# Nanobody variants against a secondary thiamine-phosphate synthase enzyme

The target is a secondary thiamine-phosphate synthase enzyme from Eubacteriales: MAVYRETIGLMSHGRTPSYINITPQVKEAVAKSGIKEGIVTVISPHTTCSVFFEEFVHDVTEDGTEYLQADLDHVLQKIIPNQTKLPPEGEYMYPGQAHFDAVAQWPDVEFYLPGGDKTQLLNGDAHLKATILGSSQVFPVEEGKLGVGVTGYIYFVDFDRMRARSRKCKIVVMGE

The starting nanobody, numbered sequentially along its chain, is: EVQLVESGGGLVQAGGSLRLSCVASGILVEFTPLAWYRQPPGNERDWVATIEADRADYADSVKGRFTVSRDNAKNTLYLQMNSLEPEDTATYYCWDRDDDIWGQGTLVTVSS

This is the structural model for those sequences.
Amino acid sequence: MAVYRETIGLMSHGRTPSYINITPQVKEAVAKSGIKEGIVTVISPHTTCSVFFEEFVHDVTEDGTEYLQADLDHVLQKIIPNQTKLPPEGEYMYPGQAHFDAVAQWPDVEFYLPGGDKTQLLNGDAHLKATILGSSQVFPVEEGKLGVGVTGYIYFVDFDRMRARSRKCKIVVMGE
Amino acid sequence: EVQLVESGGGLVQAGGSLRLSCVASGILVEFTPLAWYRQPPGNERDWVATIEADRADYADSVKGRFTVSRDNAKNTLYLQMNSLEPEDTATYYCWDRDDDIWGQGTLVTVSS
């Protein structure tokens, strides 16, 4: 059994969820692996990001968001609303005082909390959305190719609205 | 394996300029949150600057004098240091926050 690993770099735009079609990168990793039969695992190492499988949608919003992505965001917000208030105000307990105390010890805290602005940590909704949607997906590798249907695409989403982020997605191909 | 190698340190007079380089391997600087830290003699490491995505930010003590940037083609992070003061004397390190990897450091000495 062989294992091939690749990490791809991604950039999110902040403010709203960032949806990135990573299907070409996964197909390329499978091809580069030399593995003919097995699985490919596509994994977010970030707690506010997810990997999911969906149809490519030709209809897009003015900012380029596919209609199903906009719909996903709308539906998720009905059960996990965007967090806008510091605890104990609002519906979220996170982040609590212990979290703020821990972040205050970070040597780079000014980068993440400019001017001590605690509202920059109001990403509890992003964590919960990522938890529910999931951090990883597994697909077949068949005859050296990604074994998905012609209408199936692999997306990475960054739910963190606070700022643009540098993100990574890990691809692990295993098989023979 | 992630490796970071700093260079460009040296002796410079107050008011002078230096550009530090941090050459990365095992990561892409374009897609990695990277930072500069410095350790003055006999003191702990202090944050200097961070760059991530399209944003850079700086410690108050260096704002307006230091600029962080990167060259994606050379996979290199830079720190341009202008209007250097004796208080800027330190060993400067680059840091890959995601992997918690530090370079070996480059010494900057600012004389009066």

All structures and binding effects here are predicted by computer, not measured in a laboratory.

## The binder's loops and the target's basic strand

Could you tell me whether the binder mutation E52D improves affinity? No, predicted affinity is steady, so the starting design remains the parent, the best design so far. In CDR2, E52 forms a salt bridge with the target's R165, hydrogen-bonds to the S166 backbone and packs against both residues and F111. The shorter aspartate packs only against F111, but keeps those polar links and adds a hydrogen bond to S166. Either acid seems to serve.

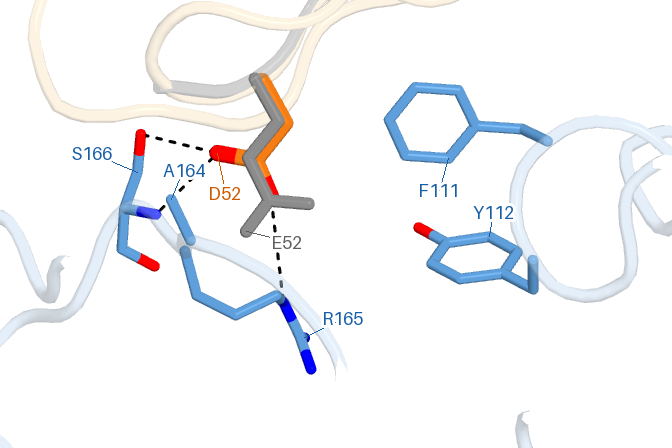
E52D beside the target's F111, R165 and S166, with the old side chain gray, the new one orange and target residues blue. These views use one predicted model apiece and draw its polar contacts as dashes; only those that persist from model to model count as bonds in the text.

What would you expect D98Y to do to the strength of binding? Probably weaken it, according to the prediction. D98, in CDR3, forms a salt bridge with the target's K168, which a neutral tyrosine cannot reproduce. The variant has no reliable pose, so blaming the missing charge is an inference.

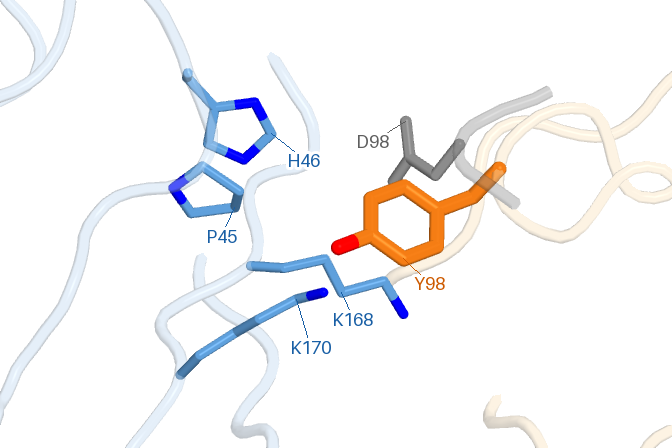
D98Y with the target's H46, K168 and K170.

Would E52P and A53E together strengthen the binder's grip? No, they are predicted to weaken it greatly, and the binder cannot be placed with confidence. The parent's A53 packs against the target's M11, A164 and R165, and its backbone hydrogen-bonds to S166. Proline removes the acid at 52 and constrains the loop, while glutamate brings length and charge to a close-fitting spot. Either could be responsible.

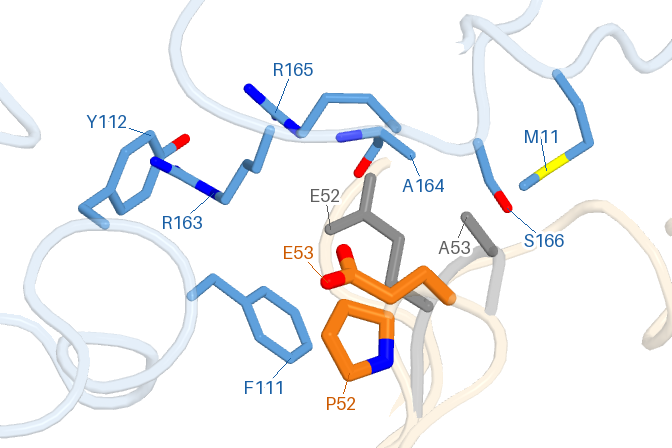
E52P and A53E near the target's M11, A164, R165 and S166.

What is the net effect of giving the parent T50S and E52F? A large net loss in predicted binding, with no trustworthy pose. T50, in CDR2, rests against the target's F111, and serine offers one methyl group less. Phenylalanine at 52 is bulky and cannot form a salt bridge with the target's R165. The results at 52 fit a need for an acid, though the second mutation again clouds the cause.

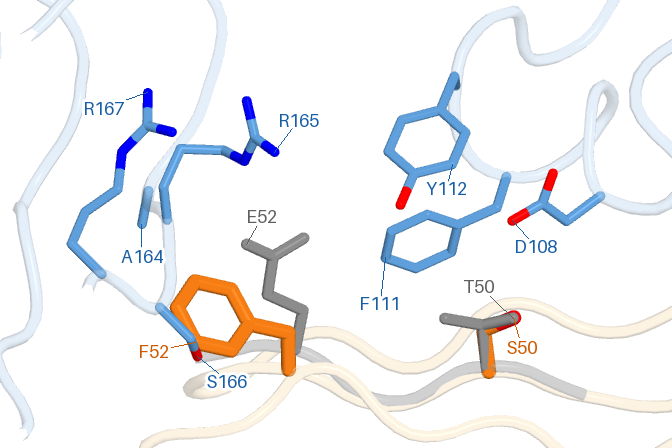
E52F and T50S, laid onto the parent's pose, with the target's F111, R165 and S166.

## Around the target's F111

Does R55G improve affinity for the target? No, predicted affinity drops sharply. The binder's R55, in CDR2, packs against the target's F111 and hydrogen-bonds to its backbone. Glycine has no side chain for either job and may also loosen the loop. The variant's pose is uncertain, but the result suggests that arginine is worth having despite the like charge of the target's nearby R163.

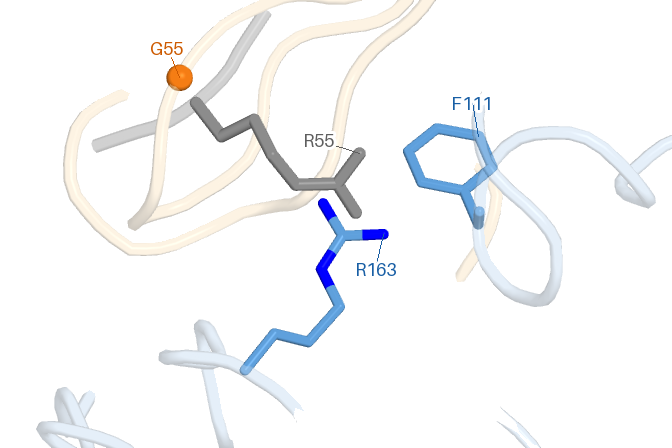
R55G beside the target's F111 and R163.

What should we expect from L28E combined with A53V? Stronger predicted binding, and this variant becomes the parent. Position 28, in CDR1, makes no lasting target contact with either side chain. V53 packs against the target's A164, R165 and S166, giving up alanine's M11 contact and backbone hydrogen bond.

Elsewhere, the binder's F31 gains a backbone hydrogen bond to the target's K168, and P33 and A35 meet F111. The binder's Y37 loses its hold on P107 and D108, and W47 leaves F111. Valine may fill its spot better, but neither mutation can be credited alone.

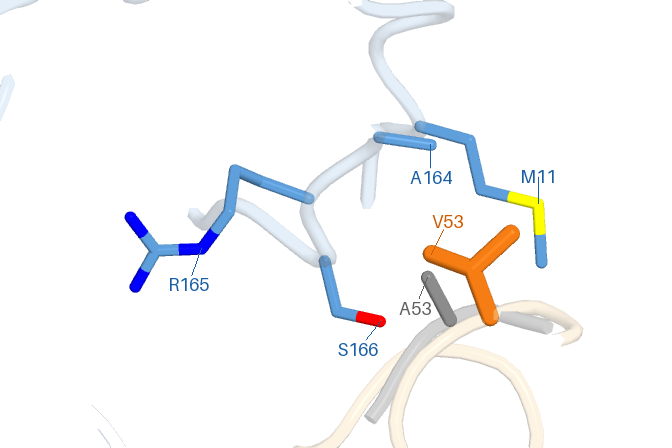
A53V with the target's M11, A164, R165 and S166.

Would A56T with R97L tighten the grip? No, the modelled grip weakens. Position 56 stays clear of the target before and after. In CDR3, R97 forms a salt bridge with the target's D108, hydrogen-bonds to Y112 and packs against F111 and Y112. Leucine packs against D108 and F111 but makes neither polar link. That probably outweighs a new salt bridge from the binder's E52 to the target's R163, although A56T may contribute.

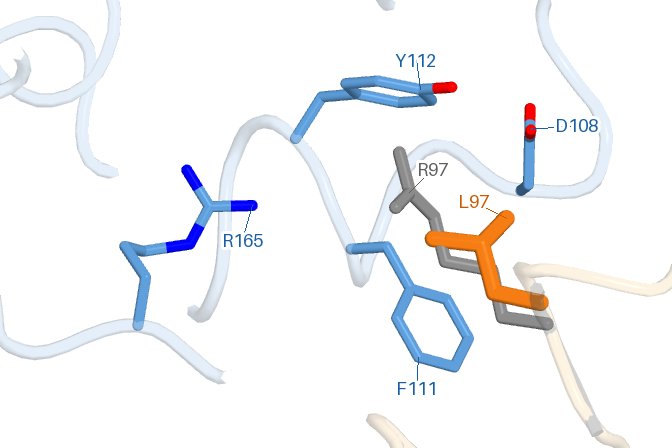
R97L among the target's D108, F111, Y112 and R165.

How does binding change, on balance, with D57Q? There is a predicted net gain, and the mutation is carried forward. In the parent, this CDR2 aspartate only grazes the target's P114 and G115, whereas glutamine packs against E110 and F111. The binder's framework W47 also gains packing against P107, D108 and F111, while the recent contacts of F31 with K168, and of P33 and A35 with F111, disappear. A neutral side chain plausibly suits the acidic surroundings of the target's E110.

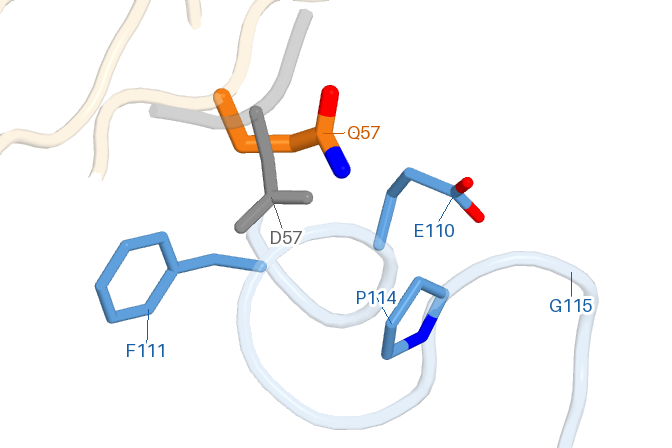
D57Q with the target's E110, F111, P114 and G115.

Can you say whether R55S raises affinity? It does not; predicted affinity falls. Serine only brushes the target's F111, without arginine's packing or its hydrogen bond to the backbone. As with glycine, escaping the positive charge of the target's R163 apparently does not make up for the lost reach.

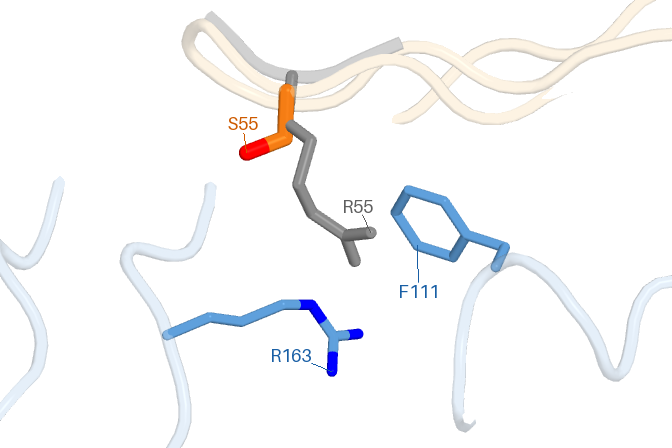
R55S near the target's F111 and R163.

What are R55N and R97P together likely to do to binding? They are predicted to weaken it greatly. N55 loses the hold on the target's F111 and merely grazes A164. P97 packs against F111 but gives up arginine's packing and hydrogen bond with Y112. The binder's P33 and A35 gain contact with F111, and Q57 with P114, but T32 loses its hydrogen bond to K168, and W47 leaves P107 and D108. Removing both arginines probably unsettles the interface, though the share of each is unknown.

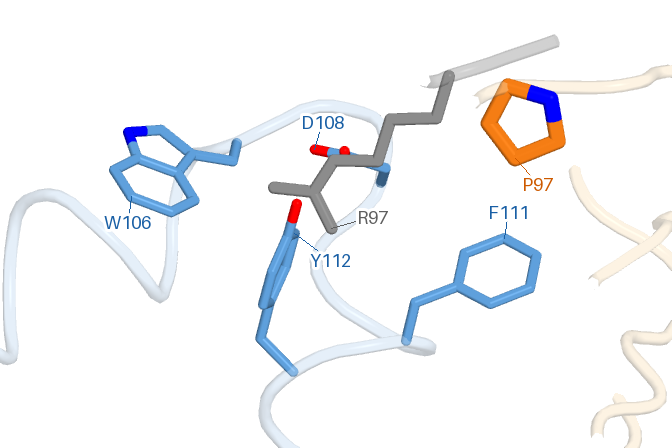
R97P with the target's W106, D108, F111 and Y112.

## CDR1 and the flanks of the interface

Would F31L plus T50K give a firmer grip? No, the computed grip is far weaker, and no dependable pose emerges. The binder's F31, in CDR1, lies across the target's G9, L10 and M11, and leucine offers less flat surface for that strand. Lysine puts a long, charged side chain where T50 fits against the target's F111. Both changes could plausibly hurt.

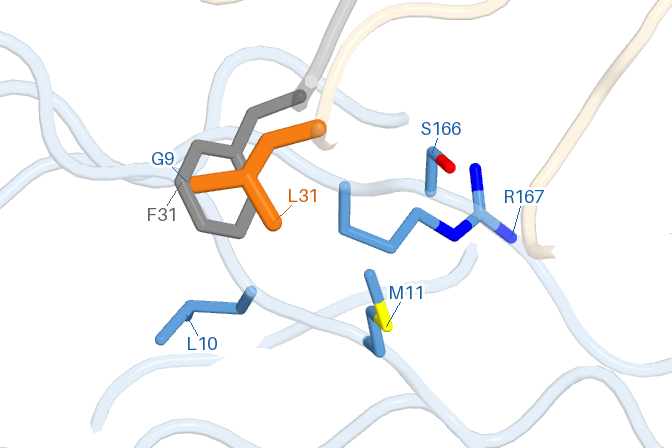
F31L beside the target's G9, L10 and M11.

What is the net result when the parent takes Q57G and W95N? A net gain in predicted binding, making this the new parent. Glycine gives up glutamine's packing against the target's E110 and only skims F111. At the base of CDR3, W95 had little more than a glancing contact with the target's D108, and asparagine has no steady contact. The binder's R97 now packs against D108. Smaller neighbours may let it settle, but the contacts do not clearly explain the gain or assign it to either mutation.

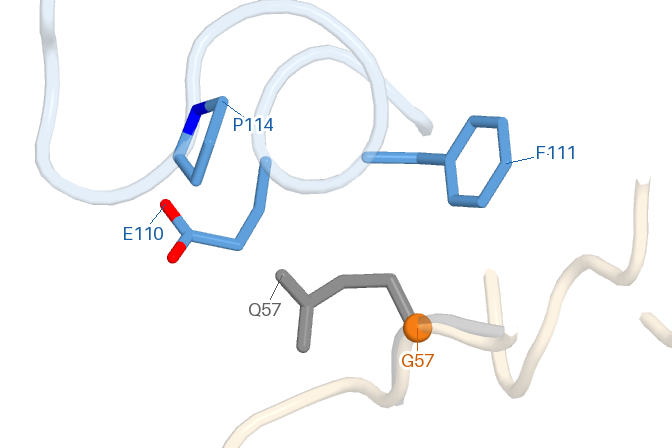
Q57G with the target's E110, F111 and P114.

Does affinity improve with G57E? No, it is predicted to drop. Glutamate restores packing against the target's F111 but brings a negative charge close to E110. Repulsion is the likely cost, which agrees with the earlier gain when neutral glutamine replaced aspartate here.

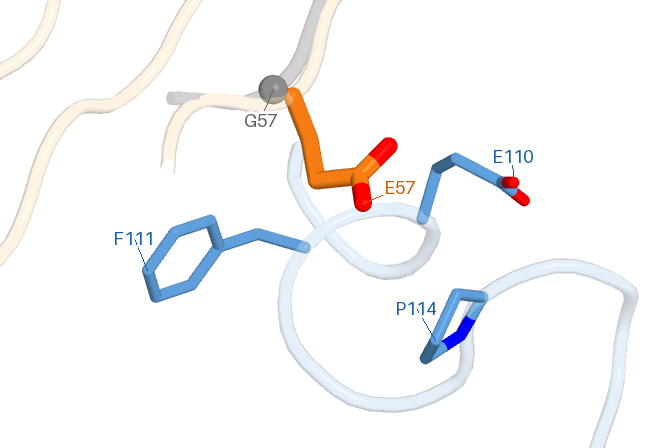
G57E near the target's E110, F111 and P114.

What would you anticipate from pairing F31L with R97L? Probably weaker binding, going by the model. L31 still meets the target's G9 and M11 but loses L10. L97 makes only faint contact with the target's D108 and Y112, where arginine supplied a salt bridge, a hydrogen bond and packing that extended to W106. Both leucines seem to do less than the residues they replace, though neither is tested alone.

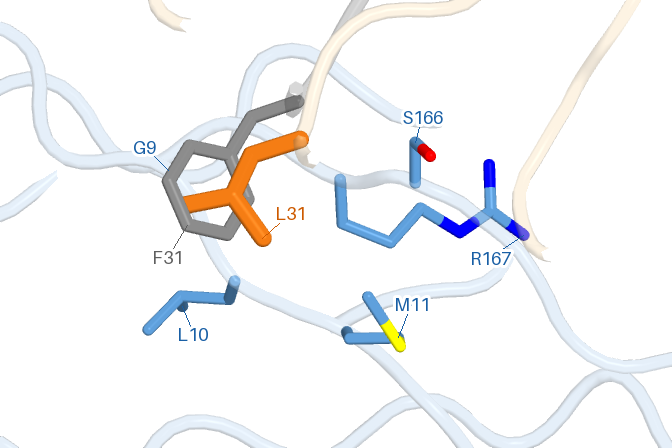
F31L against the target's G9, L10 and M11.

Would T32S strengthen the binder's hold? No, predicted binding stays roughly where it was, and the parent keeps threonine. Both side chains hydrogen-bond from CDR1 to the target's K168. The hydroxyl appears to be the useful part, with threonine's methyl group adding little.

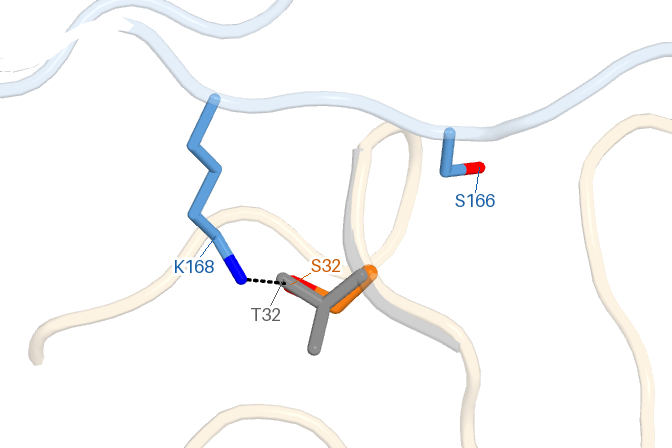
T32S beside the target's S166 and K168.

What does P33Y do to binding overall? It brings a predicted net loss. The CDR1 proline has only slight contact with the target's S166, while tyrosine packs against F111 and Y112. The binder's D98 and D99 also gain packing against the target's K168, and D99 forms a salt bridge with K170. However, T32 loses its hydrogen bond to K168, Y37 its packing on P107, and R97 its packing on D108. The large ring may shift the binder off better contacts, or proline may be helping to shape the loop.

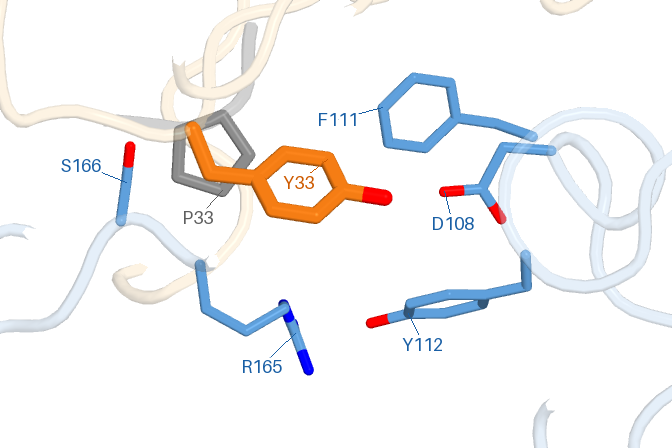
P33Y with the target's D108, F111, Y112 and S166.

## The interface as a whole

The best design carries L28E, A53V, D57G and W95N relative to the start. It has a confidently modelled interface and is predicted to bind far better than the starting nanobody.

Its sequence is: EVQLVESGGGLVQAGGSLRLSCVASGIEVEFTPLAWYRQPPGNERDWVATIEVDRAGYADSVKGRFTVSRDNAKNTLYLQMNSLEPEDTATYYCNDRDDDIWGQGTLVTVSS

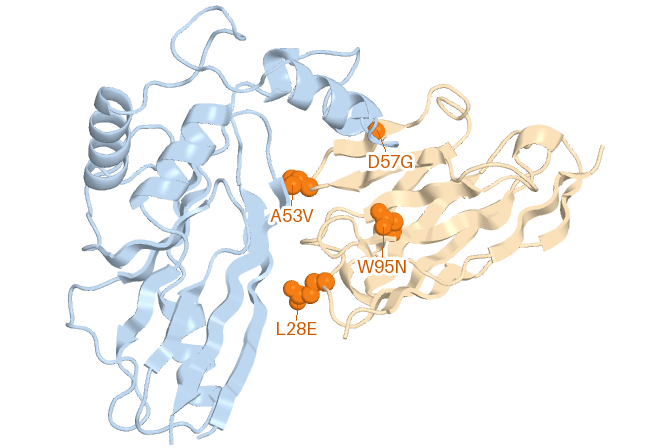
The final complex, with the target pale blue, the binder pale orange and side chains that differ from the start as orange spheres.

The predictions favor a binder that surrounds the target's F111 with W47, T50, E52 and R55, while framework residues Y37 and W47 cover the target's P107. The clearest preference is for arginine at 55, long enough to pack against F111 and reach its backbone. Arginine also looks best at 97, meeting the target's W106, D108 and Y112, although it is only ever replaced alongside another mutation.

Along the target's basic strand, the predictions favor an acid at binder position 52 for R165, aspartate at 98 for K168, and a small hydroxyl side chain at 32, also for K168. Valine at 53 fits against the target's A164 and R165, and phenylalanine at 31 covers G9 to M11, though the evidence for both comes from paired mutations.

Position 57 does best uncharged, as glutamine or as glycine accompanied by N95. The predictions argue against an acid there near the target's E110, against shortening R55 or removing the charges at 52, 97 and 98, and against a bulky ring at 33, even one that adds contacts of its own.